# A nanobody against the UPF0235 protein BJI67_14490

The target was the UPF0235 protein BJI67_14490 from Acidihalobacter, or possibly one domain of it.

Target sequence: MDDATPDSSPCRRRGNDLLLAVRVQPRASRAKLGEVTNGRLRIYLSAPPTDGQANAQLIELVAKAFGTAKTRVQLLRGGQSRDKDLLIGAPTRLPSSLSDTAE

Starting nanobody (VHH) sequence: QVQLQESGGGLVQPGGSLRLSCAASGRTFSGYAMGWFRQAPGKGREFVASIIWSFGLTDYTDSVKGRFTISRDNAKNTMYLQMNNLKPEDTATYYCARGIPTKEVRLAANYDHWGQGTQVTVSS

Folding the sequences together gives this model.
């Protein structure tokens, strides 16, 4: 399934799930979602990038932002890369960087 | 400012179907969460279904899953609720609402624009 949004969109729908492309930035002062750049949502992480700690923090942050359980967020690609692809199961909200509100 | 108008309510027998519409004037639904809520006499408003507009992501209360389908038509700036296999407990005033998708879609308090409501009565 292809995303109809221009090349700037980091996510596309898969059934009632979302595929999300991210670029992680480690060594940040706090974990947060950033801007979309080159088709990926930048995500700042404070956890060390070793032994899966950064990946665990990423999953927790994404689950909160999209309103779903951590067990429904799956890292599909990029386990040891800064560029990662996630499957977000049954999200019930979108973070503000992706909501495109017209007001 | 957005104004929402529901239509399509009526009297129907158990097992019947109705299709509700919610049309907007003014701004589009793009970037918002849209929801259907209902209120029976003497009760509070309860969540029925929602759609996060930009991606078409849907959510339903358990009692309507498999019977109700929320959908959208971007060109007409209109949301629909197809209600099949209607039961007497579905009798209520149905409201459409618009909210911001960064908040929980099932809570009525998170919606800031509401329609006037359309009555659905399921009775023999």
């Amino acid at each position: 399934m292809d995303d109809a949004t221009p090349d700037s969109s980091p996510c596309r729908r898969r059934g009632n799930d979302l595929l999300l492309a991210v670029r992680v930035q480690p060594r940040a002062s706090r974990a947060k979602l950033g801007e979309v750049t080159n088709g990926r949502l930048r995500i700042y992480l404070s956890a060390p990038p070793t032994d899966g700690q950064a990946n665990a923090q990423l999953i927790e942050l994404v689950a909160k932002a999209f309103g779903t359980a951590k067990t429904r967020v799956q890292l599909l690609r990029g386990g040891q890369s800064r560029d990662k692809d996630l499957l977000i199961g049954a999200p019930t909200r979108l973070p503000s960087s992706l909501s495109d509100t017209a007001e | 400012q957005v104004q929402l108008q529901e239509s399509g309510g009526g009297l129907v027998q158990p097992g019947g179907s109705l299709r509700l519409s919610c049309a907007a004037s003014g701004r589009t639904f793009s970037g918002y969460a849209m929801g259907w809520f209902r209120q029976a006499p003497g009760k509070g408003r309860e969540f029925v279904a929602s759609i996060i507009w930009s991606f078409g992501l849907t959510d339903y209360t358990d009692s309507v899953k498999g019977r109700f389908t929320i959908s959208r038509d971007n060109a007409k700036n209109t949301m629909y609720l197809q209600m099949n296999n209607l039961k007497p407990e579905d009798t209520a005033t149905y409201y459409c609402a618009r909210g911001i998708p960064t908040k929980e879609v099932r809570l009525a308090a998170n919606y800031d624009h509401w329609g006037q409501g359309t009555q659905v009565t399921v009775s023999s």

The site joined strands and a loop near the target's N-terminus, from Cys11 to Leu18, with a mostly looped C-terminal stretch, from Pro91 to Glu103. Both chains are numbered sequentially, with no antibody numbering scheme. All structures and outcomes came from computation, and none was measured in an experiment.

Each candidate carried swaps in the binder and was compared with the baseline, the best design up to that point.

## CDR2 and CDR3 across the site

With G99P, the complex was predicted to be less stable. Binder Gly99 in CDR3 had no steady contact with the target, yet the proline candidate could not be placed with confidence. Proline restricts the backbone and may have disturbed the loop's shape.

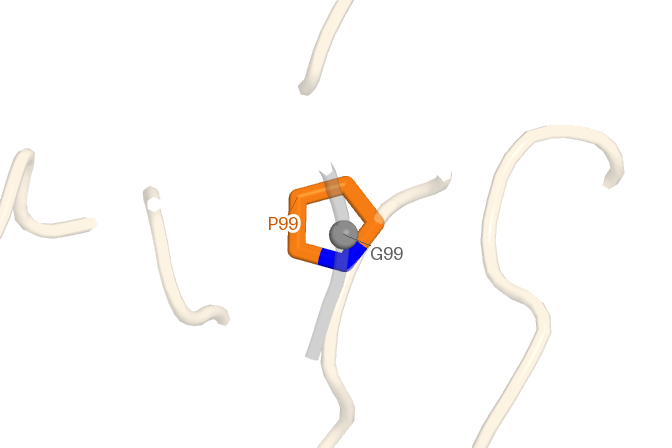
G99P laid onto the earlier pose, with the old side chain gray, the new one orange and no target residue (otherwise blue) near enough to draw. Dashes in these pictures mark polar contacts in a single prediction; the discussion ignores those that don't recur across predictions.

In the model, L57I/T102G appeared to leave the binder worse at binding. Binder Leu57 in CDR2 had rested against target Arg13, Asn16, Leu18 and Pro91, and binder Thr102 in CDR3 against target Pro95 and Ser96. No reliable pose emerged, and neither swap could be blamed individually.

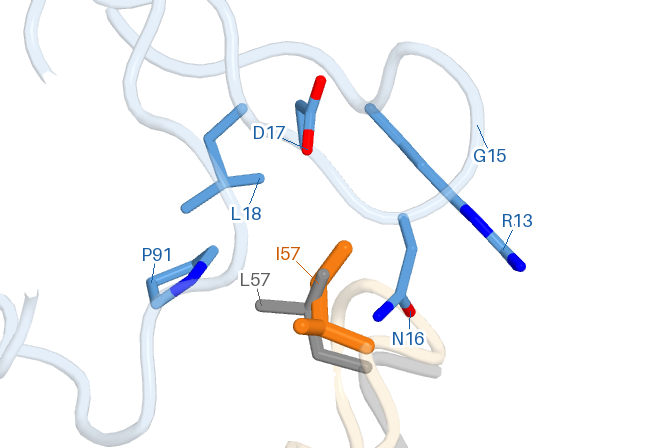
L57I with target Arg13, Asn16, Leu18 and Pro91.

For I52F/D112A, predicted affinity rose above the baseline. In CDR2, binder Ile52 had lain against target Arg93 and Leu94, and phenylalanine reached Thr92 as well. Binder Glu104 and the Val105 backbone gained hydrogen bonds to that threonine, and binder Pro101 settled against target Leu94, although binder Leu57 lost target Pro91.

The broad ring plausibly covered this stretch better. Binder position 112 in CDR3 had no steady contact before or after, but the swaps were never separated, so the credit was shared. Both entered the baseline.

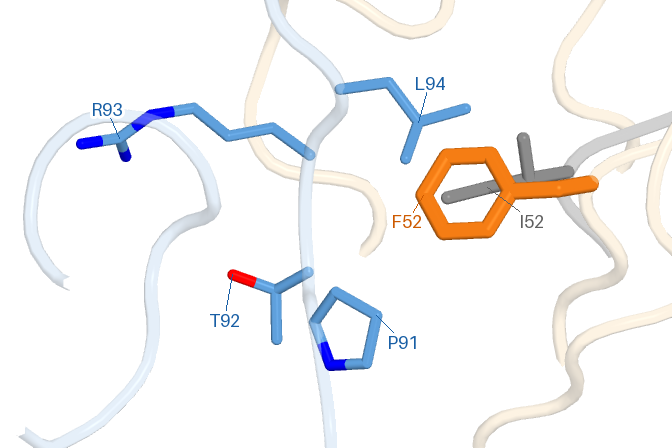
I52F with target Pro91, Thr92, Arg93 and Leu94.

## Around the target's C-terminal tail

Once the binder acquired S30F/Y32V in CDR1, the modelled complex was far less stable. Binder Ser30 had made no lasting contact, whereas Tyr32 had leaned on target Thr101 and hydrogen-bonded to the Ala102 backbone. The candidate had no dependable pose. Valine lacks tyrosine's reach and hydroxyl, though the added bulk at position 30 could also have mattered.

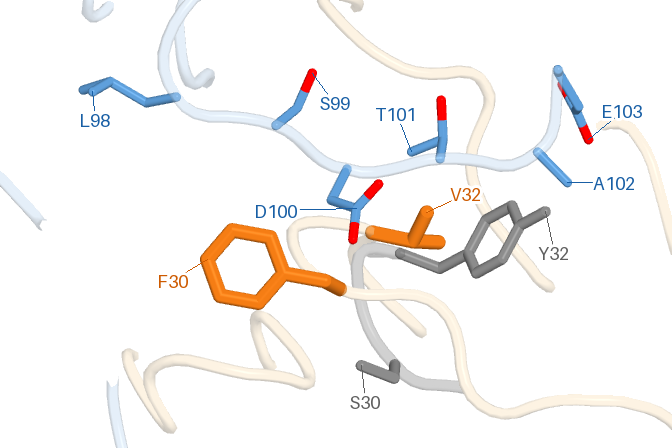
S30F/Y32V laid onto the earlier pose, near target Asp100, Thr101, Ala102 and Glu103.

I100E appeared to leave the binder no better or worse at binding in the model. Binder Ile100 in CDR3 had only grazed target Thr101, and glutamate found no steady partner, while binder Thr102 slipped off target Pro95. This side chain seemed to contribute little, and the baseline stood.

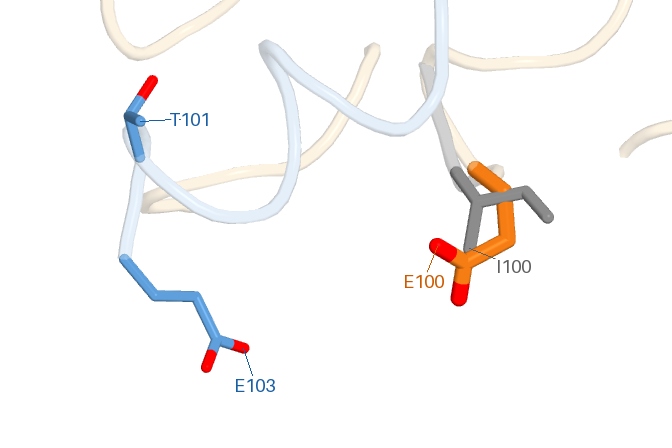
I100E with target Thr101 and Glu103.

The G31D/K103R candidate fell far below the baseline in predicted affinity. Binder Gly31 in CDR1 had brushed target Asp100 and Thr101, and binder Lys103 in CDR3 had brushed target Thr92 and Arg93. The pose became uncertain. A new carboxylate near target Asp100 might have been repelled, but the effect of the arginine could not be separated out.

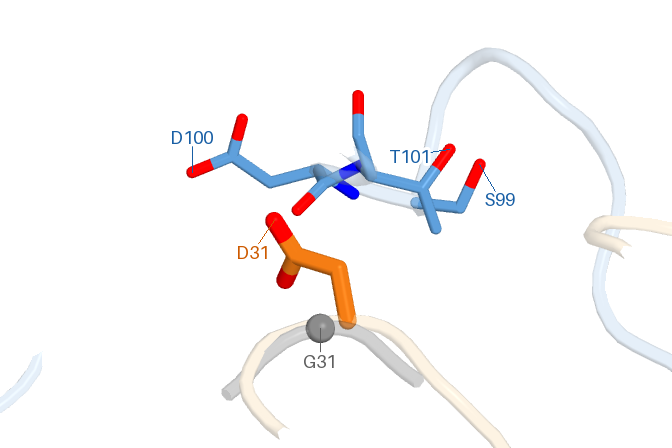
G31D laid onto the earlier pose, beside target Ser99, Asp100 and Thr101.

## The strand patch and target Thr92

With L57I alone, the complex was predicted to be more stable, and the swap was carried forward. Binder Leu57 had been touching target Arg13, Asn16, Asp17 and Leu18. Isoleucine kept these and added Pro91, which binder Phe52 now reached too, while binder Thr102 lost target Pro95.

Isoleucine is the same size as leucine but branches nearer the backbone, so the gain probably came from shape. The earlier L57I/T102G candidate had differed both in its second swap and in its baseline, and had been a poor guide to this swap by itself.

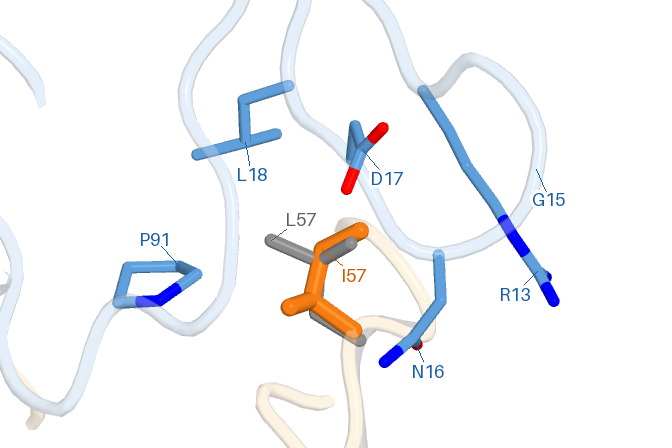
L57I with target Arg13, Asn16, Asp17, Leu18 and Pro91.

In the model, F55L in CDR2 left the binder better at binding, and it joined the baseline. Like the phenylalanine, binder Leu55 sat against target Cys11, Leu18 and Leu94. It also restored a backbone hydrogen bond to target Arg13 seen in the starting design. The smaller hydrophobic side chain may have let the loop seat more closely, outweighing the loss of binder Ile57's contact with target Leu18 and of a salt bridge from binder Glu104 to target Arg93.

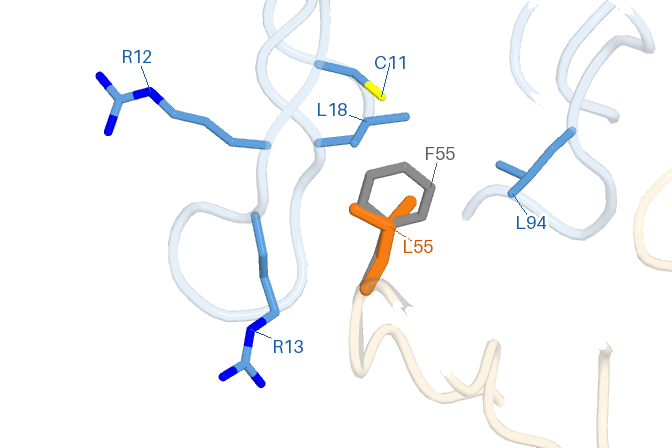
F55L with target Cys11, Arg13, Leu18 and Leu94.

For V105L in CDR3, computed affinity dropped far below the baseline. Binder Val105 had both packed against target Thr92 and shared a backbone hydrogen bond with it. Leucine kept the bond but lost the packing, and binder Ile57's return to target Leu18 did not compensate. Valine's compact, early branch apparently fitted the threonine in a way the longer side chain could not.

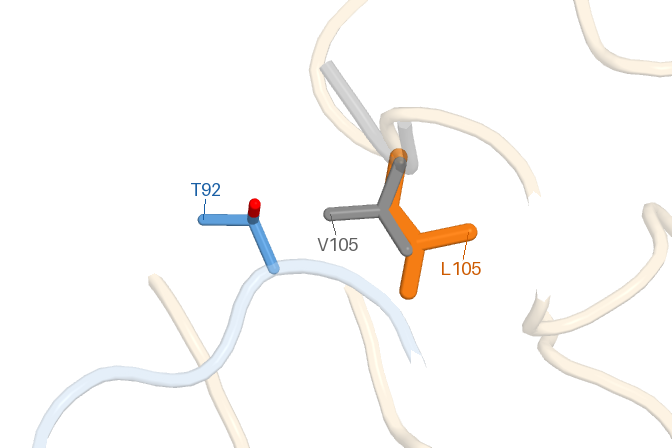
V105L beside target Thr92.

Given T58I in CDR2, the complex was expected to be less stable. Binder Thr58 had hydrogen-bonded to target Asn16 through both backbone and side chain, and isoleucine retained only the backbone bond. Since both residues branch close to the backbone, the missing hydroxyl was the likely cost.

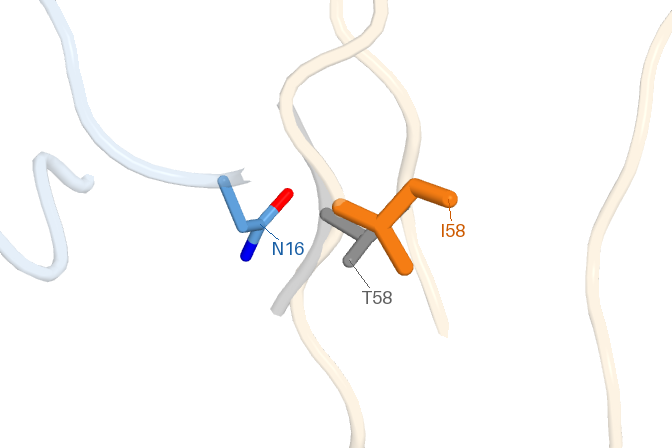
T58I beside target Asn16.

L55E appeared to leave the binder far worse at binding in the model, with no trustworthy pose. Binder Leu55 had covered target Cys11, Leu18 and Leu94 while its backbone bonded to Arg13. Despite that nearby arginine, glutamate would have put a charge on a nonpolar patch, probably at a steep cost in shed water.

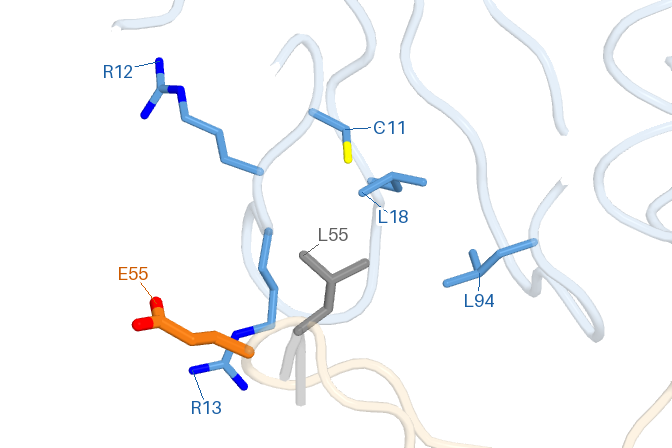
L55E laid onto the earlier pose, among target Cys11, Arg13, Leu18 and Leu94.

## The tail and the strand patch from either side

For G31T, predicted affinity decreased relative to the baseline. Binder Gly31's light touch on target Asp100 and Thr101 disappeared, and neighbouring Tyr32 lost its hold on that threonine. Binder Arg72 also moved away from the like-charged target Arg13, without rescuing the candidate. Together with the earlier aspartate candidate, this suggested that CDR1 approached the tail best with no side chain at position 31.

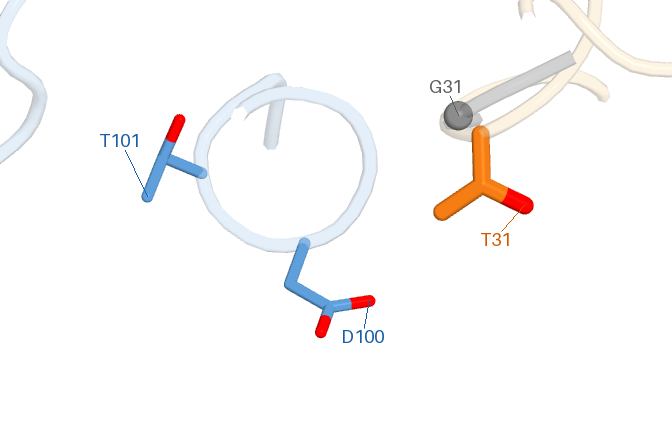
G31T with target Asp100 and Thr101.

With L55F/R106Y, the modelled complex was far less stable and its pose was unresolved. The pair reversed the favorable swap on target Cys11, Leu18 and Leu94 and replaced binder Arg106, a CDR3 residue that barely reached target Thr92. Earlier designs had docked with Phe55, so the reversal alone seemed unlikely to explain so large a loss.

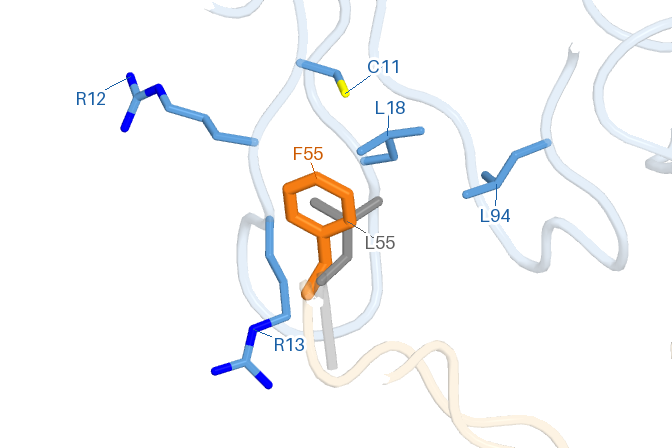
L55F laid onto the earlier pose, among target Cys11, Arg13, Leu18 and Leu94.

In the model, L55W/E104K left the binder far worse at binding, and no convincing pose was found. Tryptophan may have been too bulky for binder Leu55's hydrophobic patch. Lysine replaced binder Glu104, which had hydrogen-bonded to target Thr92, and would have brought positive charge near target Arg93. Either could have been responsible.

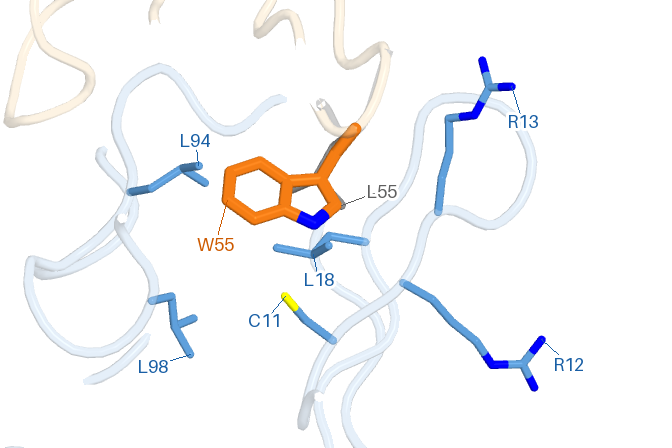
L55W laid onto the earlier pose, near target Cys11, Leu18, Leu94 and Leu98.

The I57F/V105K candidate had much lower predicted affinity than the baseline and could not be positioned reliably. Binder Ile57 had fitted against target Arg13, Asn16, Asp17 and Pro91, and binder Val105 against target Thr92. Both compact side chains gave way to larger ones, which probably fitted poorly, though their shares of the loss were unknown.

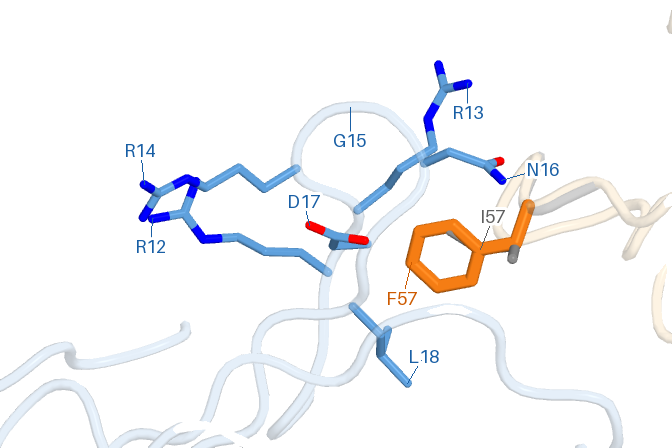
I57F laid onto the earlier pose, near target Arg13, Asn16, Asp17 and Leu18.

With I57L/R106Y, the complex was predicted to be far less stable. Binder Leu57 kept target Arg13, Asn16 and Asp17 but lost Pro91, and binder Pro101 lost both its packing and its backbone hydrogen bond with target Leu94. Yet binder Tyr106 pressed on target Thr92, which arginine had only skimmed, and binder Glu104 regained its salt bridge to target Arg93.

New contacts thus did not guarantee a better prediction. R106Y was a suspect, but both candidates carrying it also undid a favorable swap.

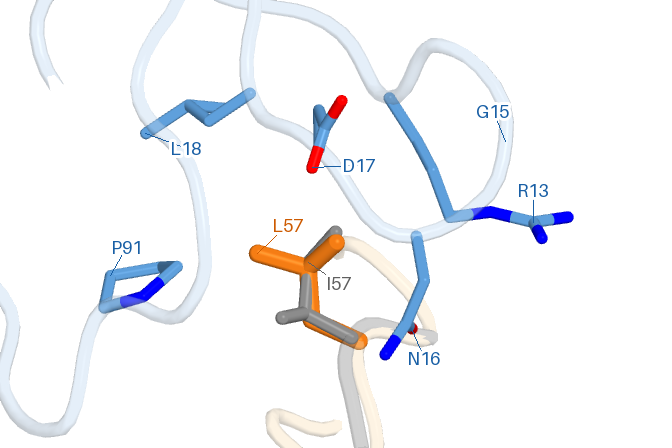
I57L with target Arg13, Asn16, Asp17, Leu18 and Pro91.

## CDR3 along the C-terminal stretch

In the model, T102G/E104N left the binder better at binding, and both swaps entered the baseline. Binder Thr102 had rested on target Ser96, whereas glycine only skimmed Arg93, Leu94, Ser96 and Ser99. Binder Asn104 preserved glutamate's hydrogen bond to target Thr92, so that bond needed no charge.

In CDR2, binder Leu55 gained target Arg12, and Ile57 traded target Asp17 for Leu18. Binder Pro101 lost its packing and backbone bond with target Leu94. A more flexible CDR3 may have let the binder resettle, but the contacts did not clearly explain the gain, and neither swap was tested alone.

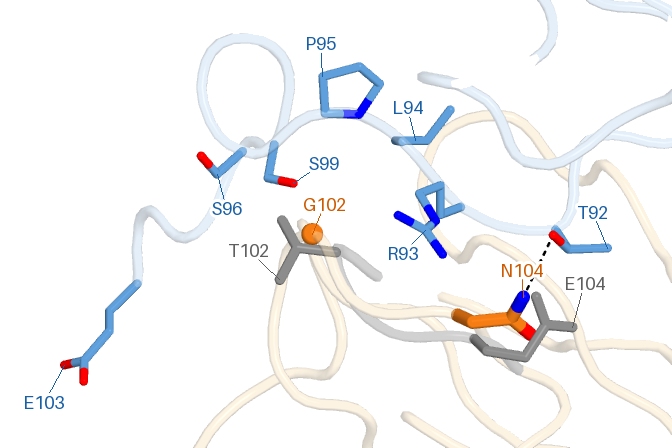
T102G/E104N with target Thr92, Arg93, Leu94, Ser96 and Ser99.

For L107D, predicted affinity roughly matched the baseline, which was retained. Neither leucine nor aspartate at this CDR3 position touched the target steadily, which probably explained why so different a side chain was tolerated.

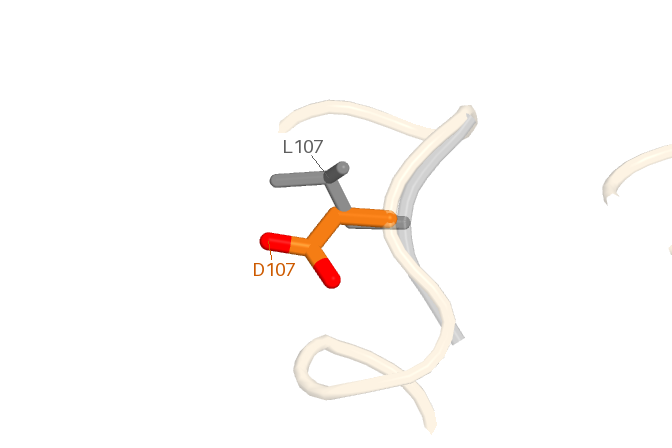
L107D, with no target residue near enough to draw.

With P101G, the complex was predicted to be less stable. Binder Pro101 had by then been resting against target Thr101. Glycine made no steady contact, and binder Asn104 lost its hydrogen bond to target Thr92. Consecutive glycines may have left the loop too loose to hold that neighbour in place.

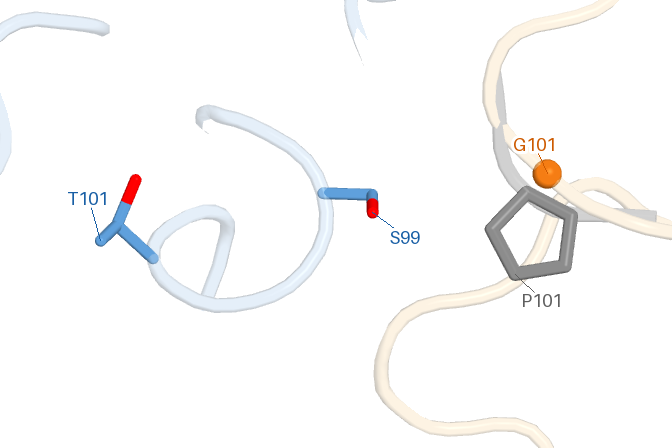
P101G with target Ser99 and Thr101.

## The interface as a whole

The best design carried I52F/F55L/L57I/T102G/E104N/D112A. It was predicted to bind far better than the starting nanobody, with moderate confidence in the modelled interface.

Best design sequence: QVQLQESGGGLVQPGGSLRLSCAASGRTFSGYAMGWFRQAPGKGREFVASIFWSLGITDYTDSVKGRFTISRDNAKNTMYLQMNNLKPEDTATYYCARGIPGKNVRLAANYAHWGQGTQVTVSS

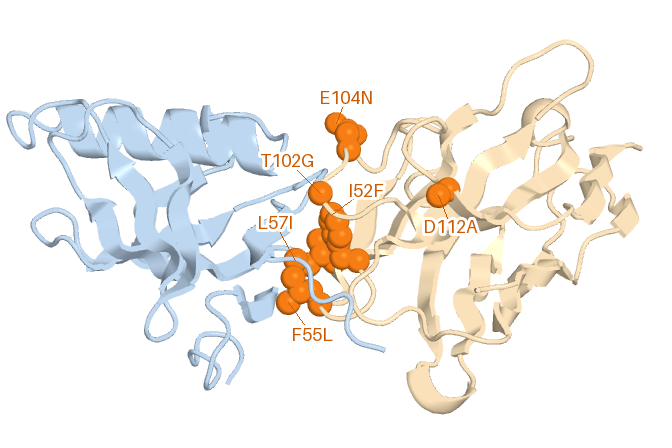
The final complex, with the target pale blue, the binder pale orange and the side chains that differ from the start as orange spheres.

The predictions favored a closely fitted, mostly hydrophobic CDR2. That meant binder Phe52 across target Pro91 to Leu94, Leu55 on target Cys11, Leu18 and Leu94, and Ile57 between target Arg13, Asn16, Leu18 and Pro91. Binder Thr58 supplied a hydroxyl for target Asn16.

In CDR3, they favored compact Val105 and a hydrogen-bonding side chain such as Asn104 at target Thr92, with Pro101 retained and Gly102 accepted alongside Asn104. In CDR1, binder Gly31 and Tyr32 met target Asp100 and Thr101. Binder positions 100 and 107 tolerated acidic side chains without benefit.

The predictions disfavored an acidic residue at binder position 55, a longer side chain at 105, loss of the hydroxyl at 58, a side chain at 31, proline at 99 and glycine at 101. Aromatic residues at 55, 57 and 106 also called for caution, although most of that evidence came from paired swaps.